Nanobody variants against holo-[acyl-carrier-protein] synthase

The target was holo-[acyl-carrier-protein] synthase from Spirochaetia, possibly one domain of it: MIHGIGVDIVHVPEFAAALKEPGTTFFQRYFSRVECDYCEFAPYDQRAYRYAVRYAAKEACLKALDGARIHSPAAFRFEYPEASVCKDEYGRPYFQFHGRLADYVSALQLQSRLSLSHTGDYAIAQVSMECVV

Starting nanobody, numbered sequentially along the chain: QVQLVESGGGLVQAGGSLRLSCAASGRISSNYRIGWFRQAPGKERDIVAAIYWSDGRTYYADSVKGRFTISRDNAKNTVYLQMNSLKPEDTAVYYCNAEKKTNRIWEPVDSWGQGTQVTVSS

Modelled complex:
């Protein structure tokens, strides 16, 4: 049973400019160490896409969690590194949840699905949250 | 300011070995890492391996783990990529590039060199 769906689109050049601001705390605020290692293990001109699509994934994750709460106040917020984007051995993206978010997802018996894409200047992420029946 | 020159490419049969060299002009300090990259025709440049100057830590792309070894010789100011069990898929121009850690990210300190061609025949 679908608990909620979320989508987010990021304009990569504007996002890349924010990543380069001197003194930024953006990396630790939005990305886990595993995500930073993955994004930084690429040619320089490919890193902004990797970060942007992972940011979009966290925004989409938040929206998917709110899907069952239409007309009700948002009940749950999480720190973005708690929703760490990983890749399987075939390159498919998925979430690994940590901290309070992991407890929340487990308590609600949710299973996530994650899809990522980009074209031109835009990156998109889609997340579904499903109750395991 | 560090400048890097790649060498050691060539033609080799599948299963063979090559060692690439990346000679640095200038001092490599502890906040640097040196990466090997490759670009096959019609493909984007991709990272292959990196060595971090602060502690000698290394990382490898999954496609080359167990086959390639990155190493350094501080006396010669040189980084090496030992490539074993070569496959036709490893055919590419190989580049080395130095990056400096600035504000939690790695940034290139120079432009790409000419690279060194590696061709693996079946």
């Amino acid at each position: 049973m679908i608990h909620g769906i979320g989508v987010d689109i990021v304009h990569v050049p504007e996002f890349a400019a924010a990543l380069k601001e001197p003194g930024t705390t953006f990396f630790q605020r939005y990305f886990s160490r595993v995500e930073c290692d993955y994004c930084e293990f690429a040619p320089y001109d490919q890193r902004a896409y990797r970060y942007a699509v992972r940011y979009a994934a966290k925004e989409a994750c938040l929206k998917a969690l709110d899907g069952a709460r239409i007309h009700s106040p948002a009940a749950f917020r999480f720190e973005y590194p708690e929703a760490s984007v990983c890749k399987d051995e075939y390159g498919r993206p998925y979430f690994q949840f940590h901290g309070r978010l992991a407890d929340y997802v487990s308590a609600l018996q949710l299973q996530s699905r994650l899809s990522l894409s980009h074209t031109g200047d835009y990156a998109i992420a889609q997340v579904s949250m499903e109750c395991v029946v | 300011q560090v400048q890097l020159v790649e060498s050691g490419g060539g033609l080799v049969q599948a299963g063979g070995s090559l060692r690439l060299s990346c000679a640095a002009s200038g001092r490599i300090s502890s906040n640097y890492r040196i990466g090997w990259f490759r670009q096959a025709p019609g493909k984007e440049r991709d990272i292959v391996a990196a060595i971090y100057w602060s502690d000698g830590r290394t990382y490898y792309a999954d496609s080359v783990k167990g086959r390639f070894t990155i190493s350094r010789d501080n006396a010669k100011n040189t980084v090496y990529l030992q490539m074993n069990s070569l496959k036709p898929e490893d055919t590419a121009v190989y580049y080395c590039n130095a990056e400096k850690k600035t504000n939690r990210i790695w940034e290139p300190v120079d432009s790409w060199g000419q690279g060194t061609q590696v061709t693996v025949s079946s």

All structures and outcomes here were predicted by computation, and none was tested experimentally.

1. I105L, E107W and P108E, all in CDR3, were expected to hurt badly relative to the starting design. Ile105 had packed against target Phe27 and Glu40, while Glu107 and Pro108 lay against target Tyr44. The variant had no reliable binding pose. Exchanging a rigid proline for a flexible, charged residue may have loosened the loop, but the replacements could not be separated.

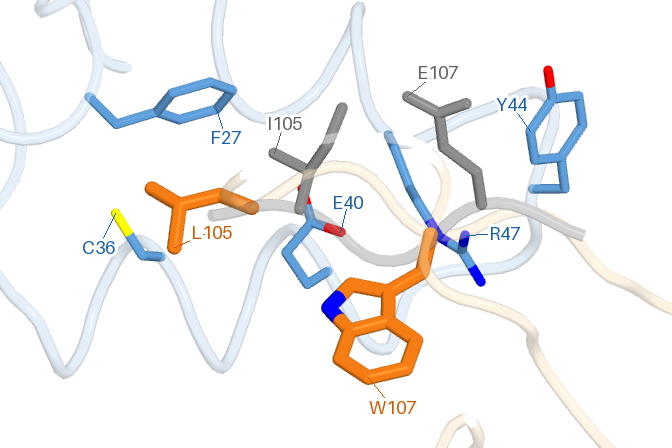
I105L and E107W near target Phe27, Glu40 and Tyr44, with old side chains gray, new ones orange and target residues blue. In every panel, a dashed line is a polar contact in that particular model; some don't hold up in repeat predictions, and the text doesn't count them.

2. For A50P in CDR2 with I105T, the predicted effect was strongly negative. Ala50 had only grazed target Phe41, and threonine offered Phe27 and Glu40 a smaller, more polar neighbor than Ile105. No dependable complex emerged, and the old contacts did not explain why.

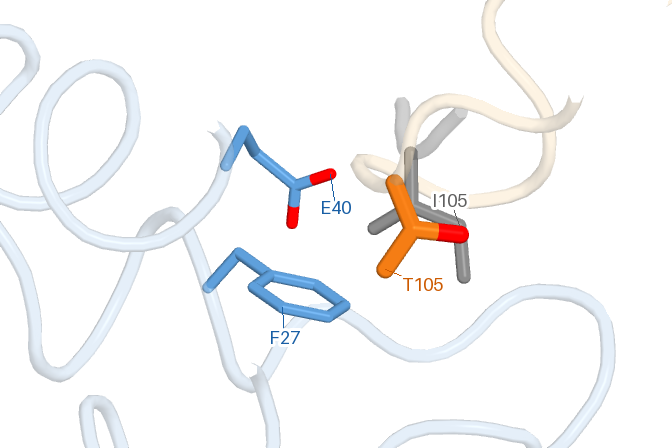
I105T beside target Phe27 and Glu40.

3. Combining K101R, I105T and E107K in CDR3 was predicted to be very harmful. Lys101 had made no lasting contact with the target, whereas the other positions had rested on Phe27, Glu40 and Tyr44. The loop became more positive, but its placement was too uncertain to identify a cause.

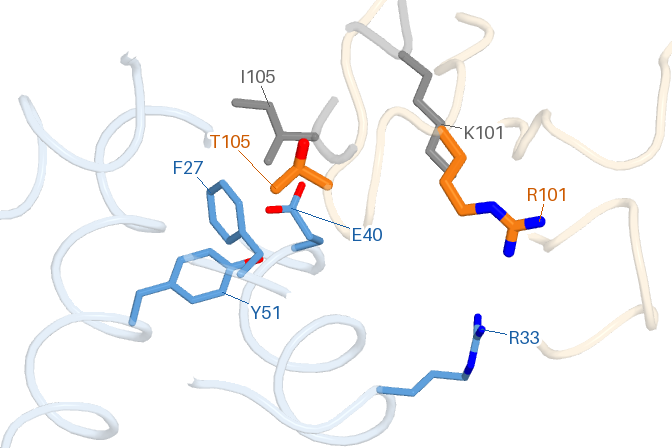
I105T and K101R with target Phe27, Arg33, Glu40 and Tyr51.

4. The variant with R33E and E107L was expected to be a much weaker binder, and its position on the target was unresolved. The binder's Arg33, in CDR1, had hydrogen-bonded to the backbone of target Glu40. Glutamate could not donate that bond, which may have outweighed any relief of repulsion from nearby target Arg47. Leucine also changed the side chain facing target Tyr44.

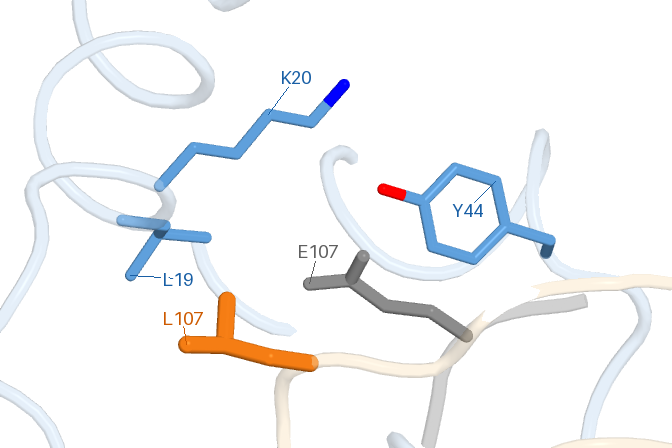
E107L near target Lys20 and Tyr44, overlaid on the earlier design's pose.

5. R33L, Y59S and R104Y together had a large negative predicted effect. They removed the arginines that hydrogen-bonded to target Glu40 and Gln28, along with the CDR2 ring that packed on target Phe41. Any of these losses could have accounted for the lack of a settled pose.

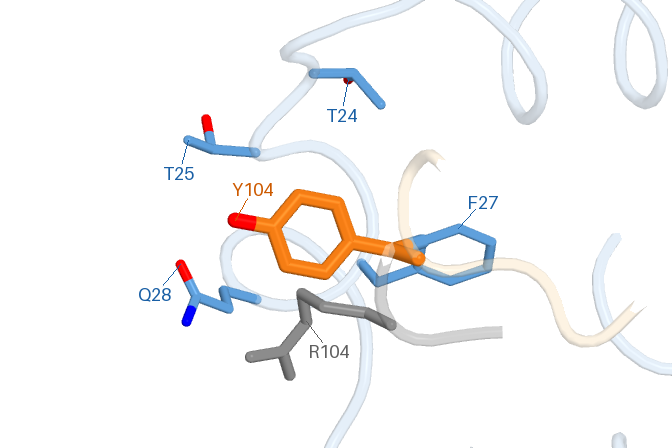
R104Y near target Phe27 and Gln28.

6. Pairing A50P with E107K was expected to help, and this variant replaced the starting design as the current lead. Pro50 packed against target Phe41, which alanine had hardly reached, so its larger nonpolar surface was a plausible source of the gain. Lys107 kept the contact with target Tyr44, suggesting that packing there mattered more than charge. Both replacements had appeared in poorly ranked variants, so their effects seemed to depend on context.

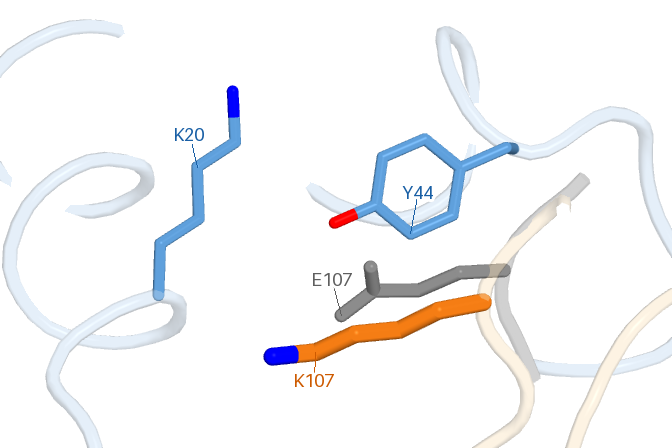
E107K near target Lys20 and Tyr44.

7. R33V with Y59H was predicted to be very harmful relative to the current lead. Tyr59 by then only brushed target Phe41, while the binder's Arg33 still bonded to the backbone of target Glu40. Valine's inability to make that bond was the likelier problem, although no trustworthy pose was available to confirm it.

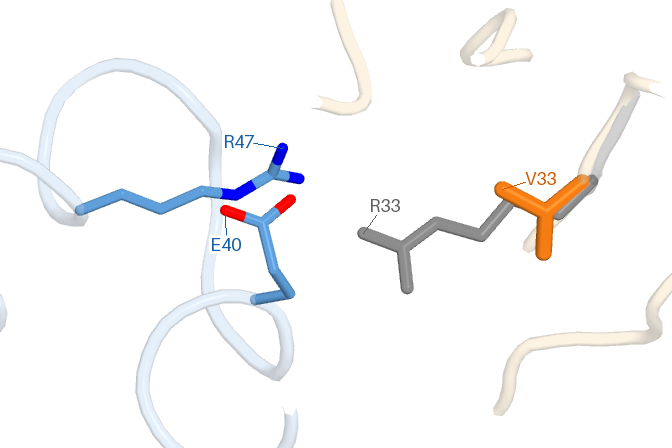
R33V with target Glu40 and Arg47, overlaid on the earlier design's pose.

8. The predicted effect of R33D and R104Y was sharply negative. In the current lead, Arg104 packed on target Gln28 and hydrogen-bonded to the backbone of target Phe31. Replacing both arginines removed long donors suited to reaching backbone oxygens, and the variant found no clear placement.

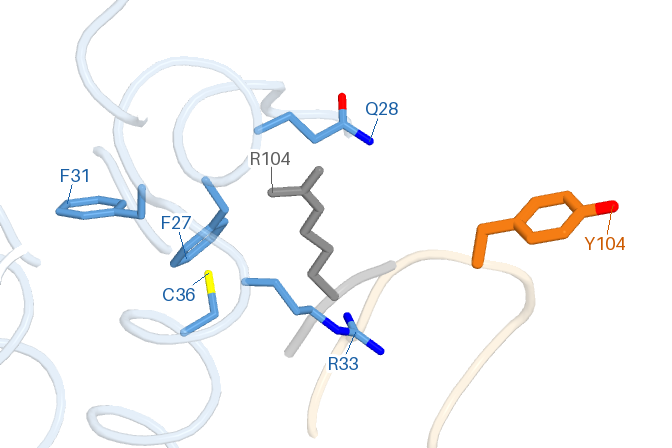
R104Y near target Gln28, Phe31 and Cys36, overlaid on the earlier design's pose.

9. Y59L, R104N and I105Y were expected to give a weaker binder. Leu59 packed more fully on target Phe41, but the short Asn104 scarcely reached Gln28 and lost the bond to Phe31. Tyr105 lay against target Phe27 and Tyr44 rather than Phe27 and Glu40, and the binder's Trp106 lost its backbone hydrogen bond to Glu40. The bulky tyrosine may have displaced the loop.

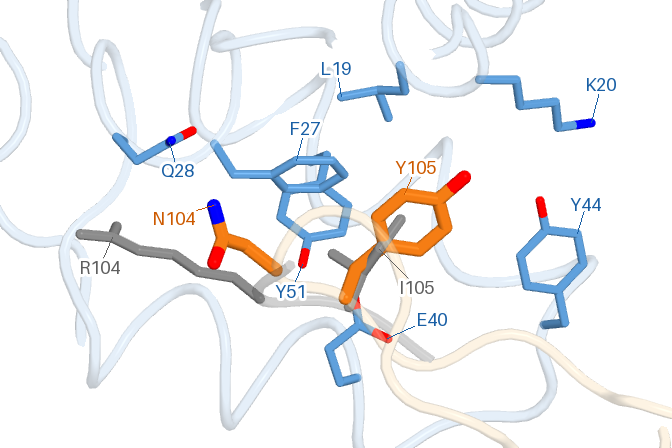
I105Y and R104N among target Phe27, Gln28, Glu40 and Tyr44.

10. R33A and P50G were expected to hurt severely. They stripped away the hydrogen bond to the backbone of target Glu40 and the proline's packing on target Phe41. The small replacements offered little in return, and no convincing complex formed.

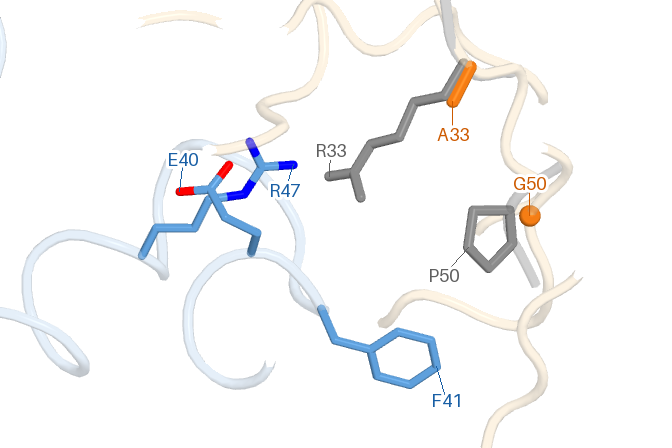
R33A and P50G with target Glu40, Phe41 and Arg47, overlaid on the earlier design's pose.

11. Together, Y59K, R104S and I105T were predicted to be helpful, and the variant became the current lead. Lys59 packed on target Phe41 more closely than tyrosine had, probably through its hydrocarbon stem. Thr105, branched like isoleucine, preserved the contacts with target Phe27 and Glu40, although I105T had featured in earlier losses. Ser104 gave up the bond to Phe31 and only skimmed Phe27, Gln28 and Glu40, so that bond appeared dispensable.

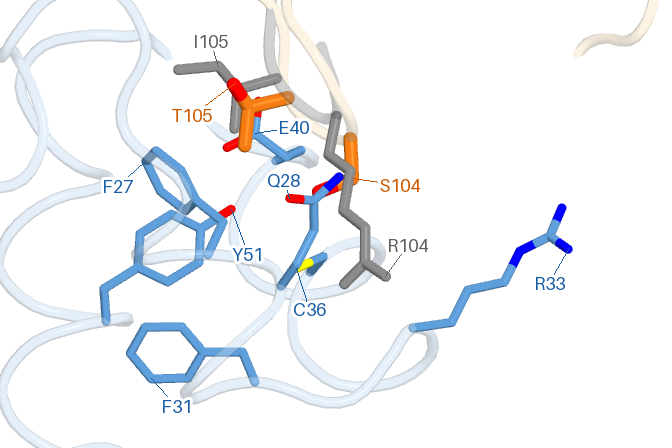
I105T and R104S near target Phe27, Gln28, Phe31 and Glu40.

12. For R57H with S104R, the predicted effect was positive, making this the current lead. Neither residue at CDR2 position 57 touched the target consistently. The restored Arg104 packed against target Gln28 and Cys36, despite the like charge of nearby target Arg33. Its greater reach probably contributed, though R57H was not tested alone.

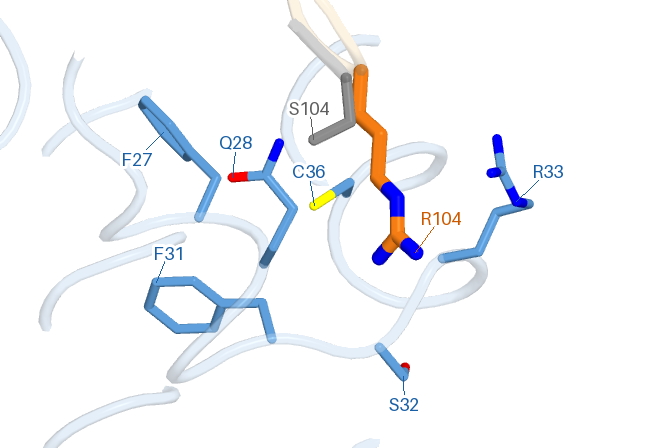
S104R near target Gln28, Arg33 and Cys36.

13. A variant carrying E99F, R104T and W106L was expected to be a far weaker binder. In CDR3, Glu99 had formed a salt bridge with target Arg47, which phenylalanine could not replace. Trp106 had packed on target Glu40 and bonded through its backbone to Glu40 and Arg47. Shortening both it and Arg104 probably reduced packing too, but the pose was undetermined.

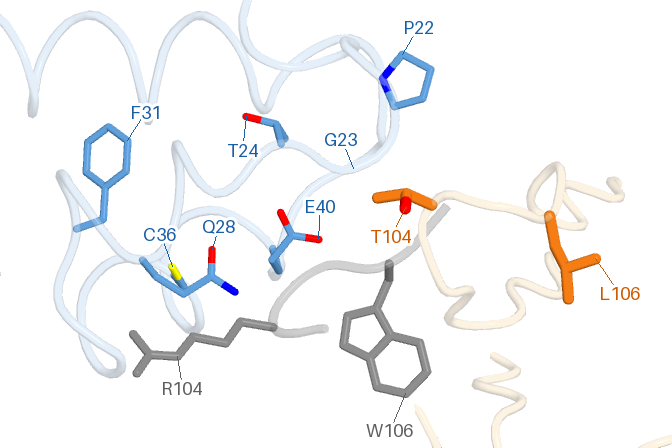
R104T and W106L near target Gln28, Cys36 and Glu40, overlaid on the earlier design's pose.

14. R33K, K59P and E99I were predicted to do great harm. Lysine kept the charge at binder position 33 but lacked arginine's broad hydrogen-bonding group. Proline constrained the backbone where Lys59 had met target Phe41, and isoleucine could not pair with target Arg47. With no credible pose, the effects could not be untangled.

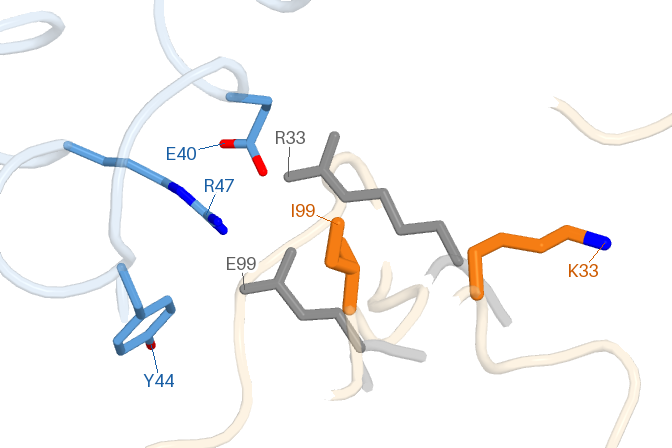
R33K and E99I with target Glu40, Tyr44 and Arg47, overlaid on the earlier design's pose.

15. E99Q with R104P was expected to hurt greatly, and the binder had no well-defined position. Glutamine kept the size of Glu99 but not the charge that complemented target Arg47. Proline removed the long side chain lying on target Gln28 and Cys36 and may also have distorted CDR3.

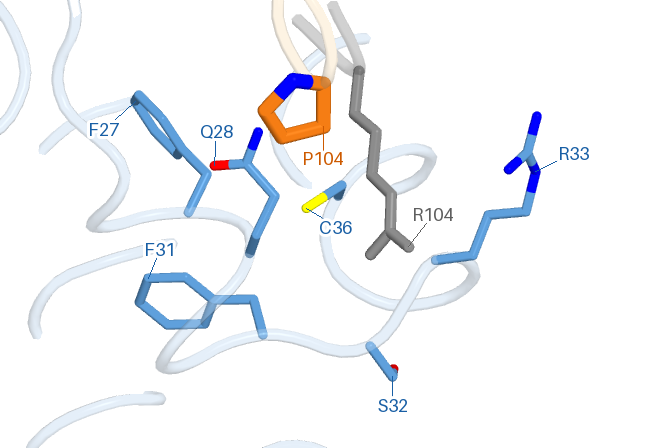
R104P near target Gln28, Phe31 and Cys36.

16. R33N and R104K had a strongly negative predicted effect, leaving the complex uncertain. Lysine was a mild replacement beside target Gln28 and Cys36, at a position that had tolerated serine. Asparagine was therefore the likelier cause, perhaps being too short to reach the backbone of target Glu40.

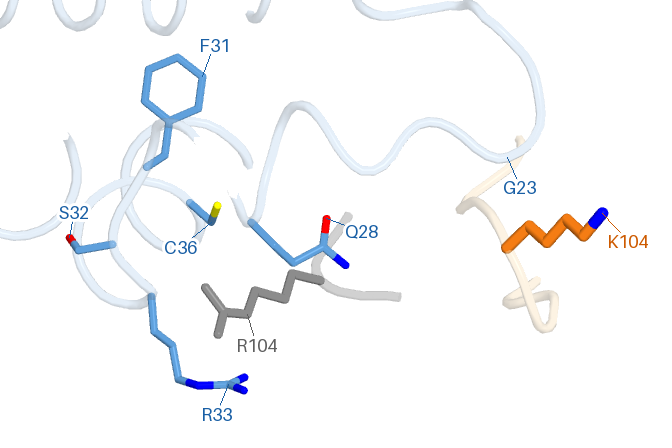
R104K near target Gln28, Arg33 and Cys36, overlaid on the earlier design's pose.

17. With R33H and N103T, the nanobody was expected to be a much weaker binder. Asn103 in CDR3 had only lightly touched target Gln28. No reliable pose remained, again suggesting a need for arginine's reach toward the backbone of target Glu40.

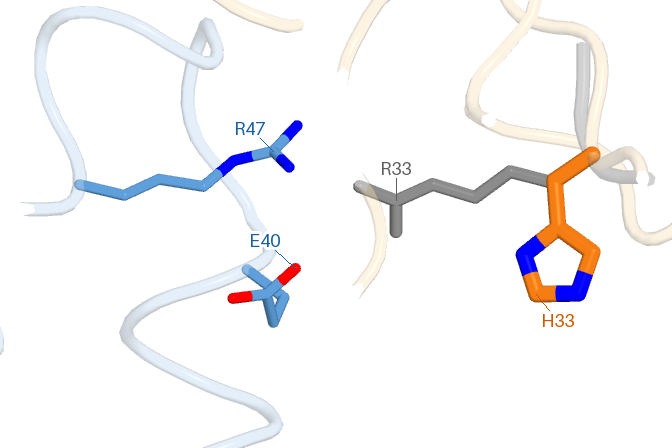
R33H with target Glu40 and Arg47, overlaid on the earlier design's pose.

Variant 12 was the best overall and was expected to be a much stronger binder than the starting design. It carried A50P, R57H, Y59K, I105T and E107K: QVQLVESGGGLVQAGGSLRLSCAASGRISSNYRIGWFRQAPGKERDIVAPIYWSDGHTKYADSVKGRFTISRDNAKNTVYLQMNSLKPEDTAVYYCNAEKKTNRTWKPVDSWGQGTQVTVSS

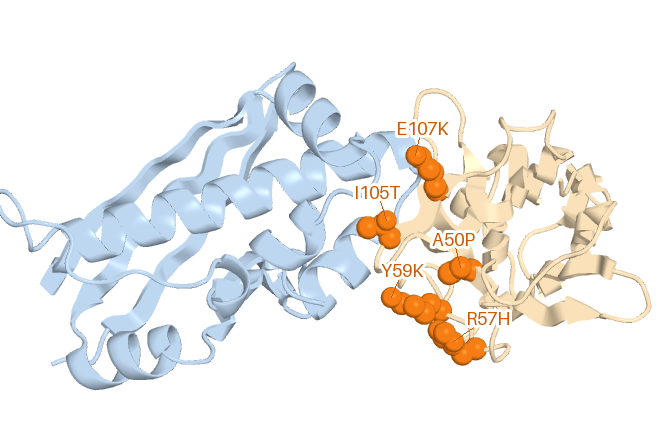
The final complex, with the target pale blue, the binder pale orange and side chains differing from the start as orange spheres.

The predictions favored keeping the binder's Arg33 against the backbone of target Glu40, Glu99 paired with target Arg47, and Trp106 with its backbone bonded to both. Every variant that replaced one of these fared far worse, although each also carried other replacements.

On the target's loop, the predictions favored hydrocarbon surface: Pro50, the stem of Lys59, Ile47 and Ala61 around target Phe41, with Ile47 also on Ala42, and Phe37 and Arg45 on Pro43. The binder's framework also hydrogen-bonded to target Gln46 through Glu44 and the backbone of Arg45.

Along the target's helices, the preferred arrangement was a long Arg104 on Gln28 and Cys36, a compact, branched residue at binder position 105 on Phe27 and Glu40, and Lys107 and Pro108 on Tyr44. The results argued against a bulky ring at position 105, losing the negative charge at 99, or replacing the binder's Arg33 to remove its apparent repulsion with target Arg47.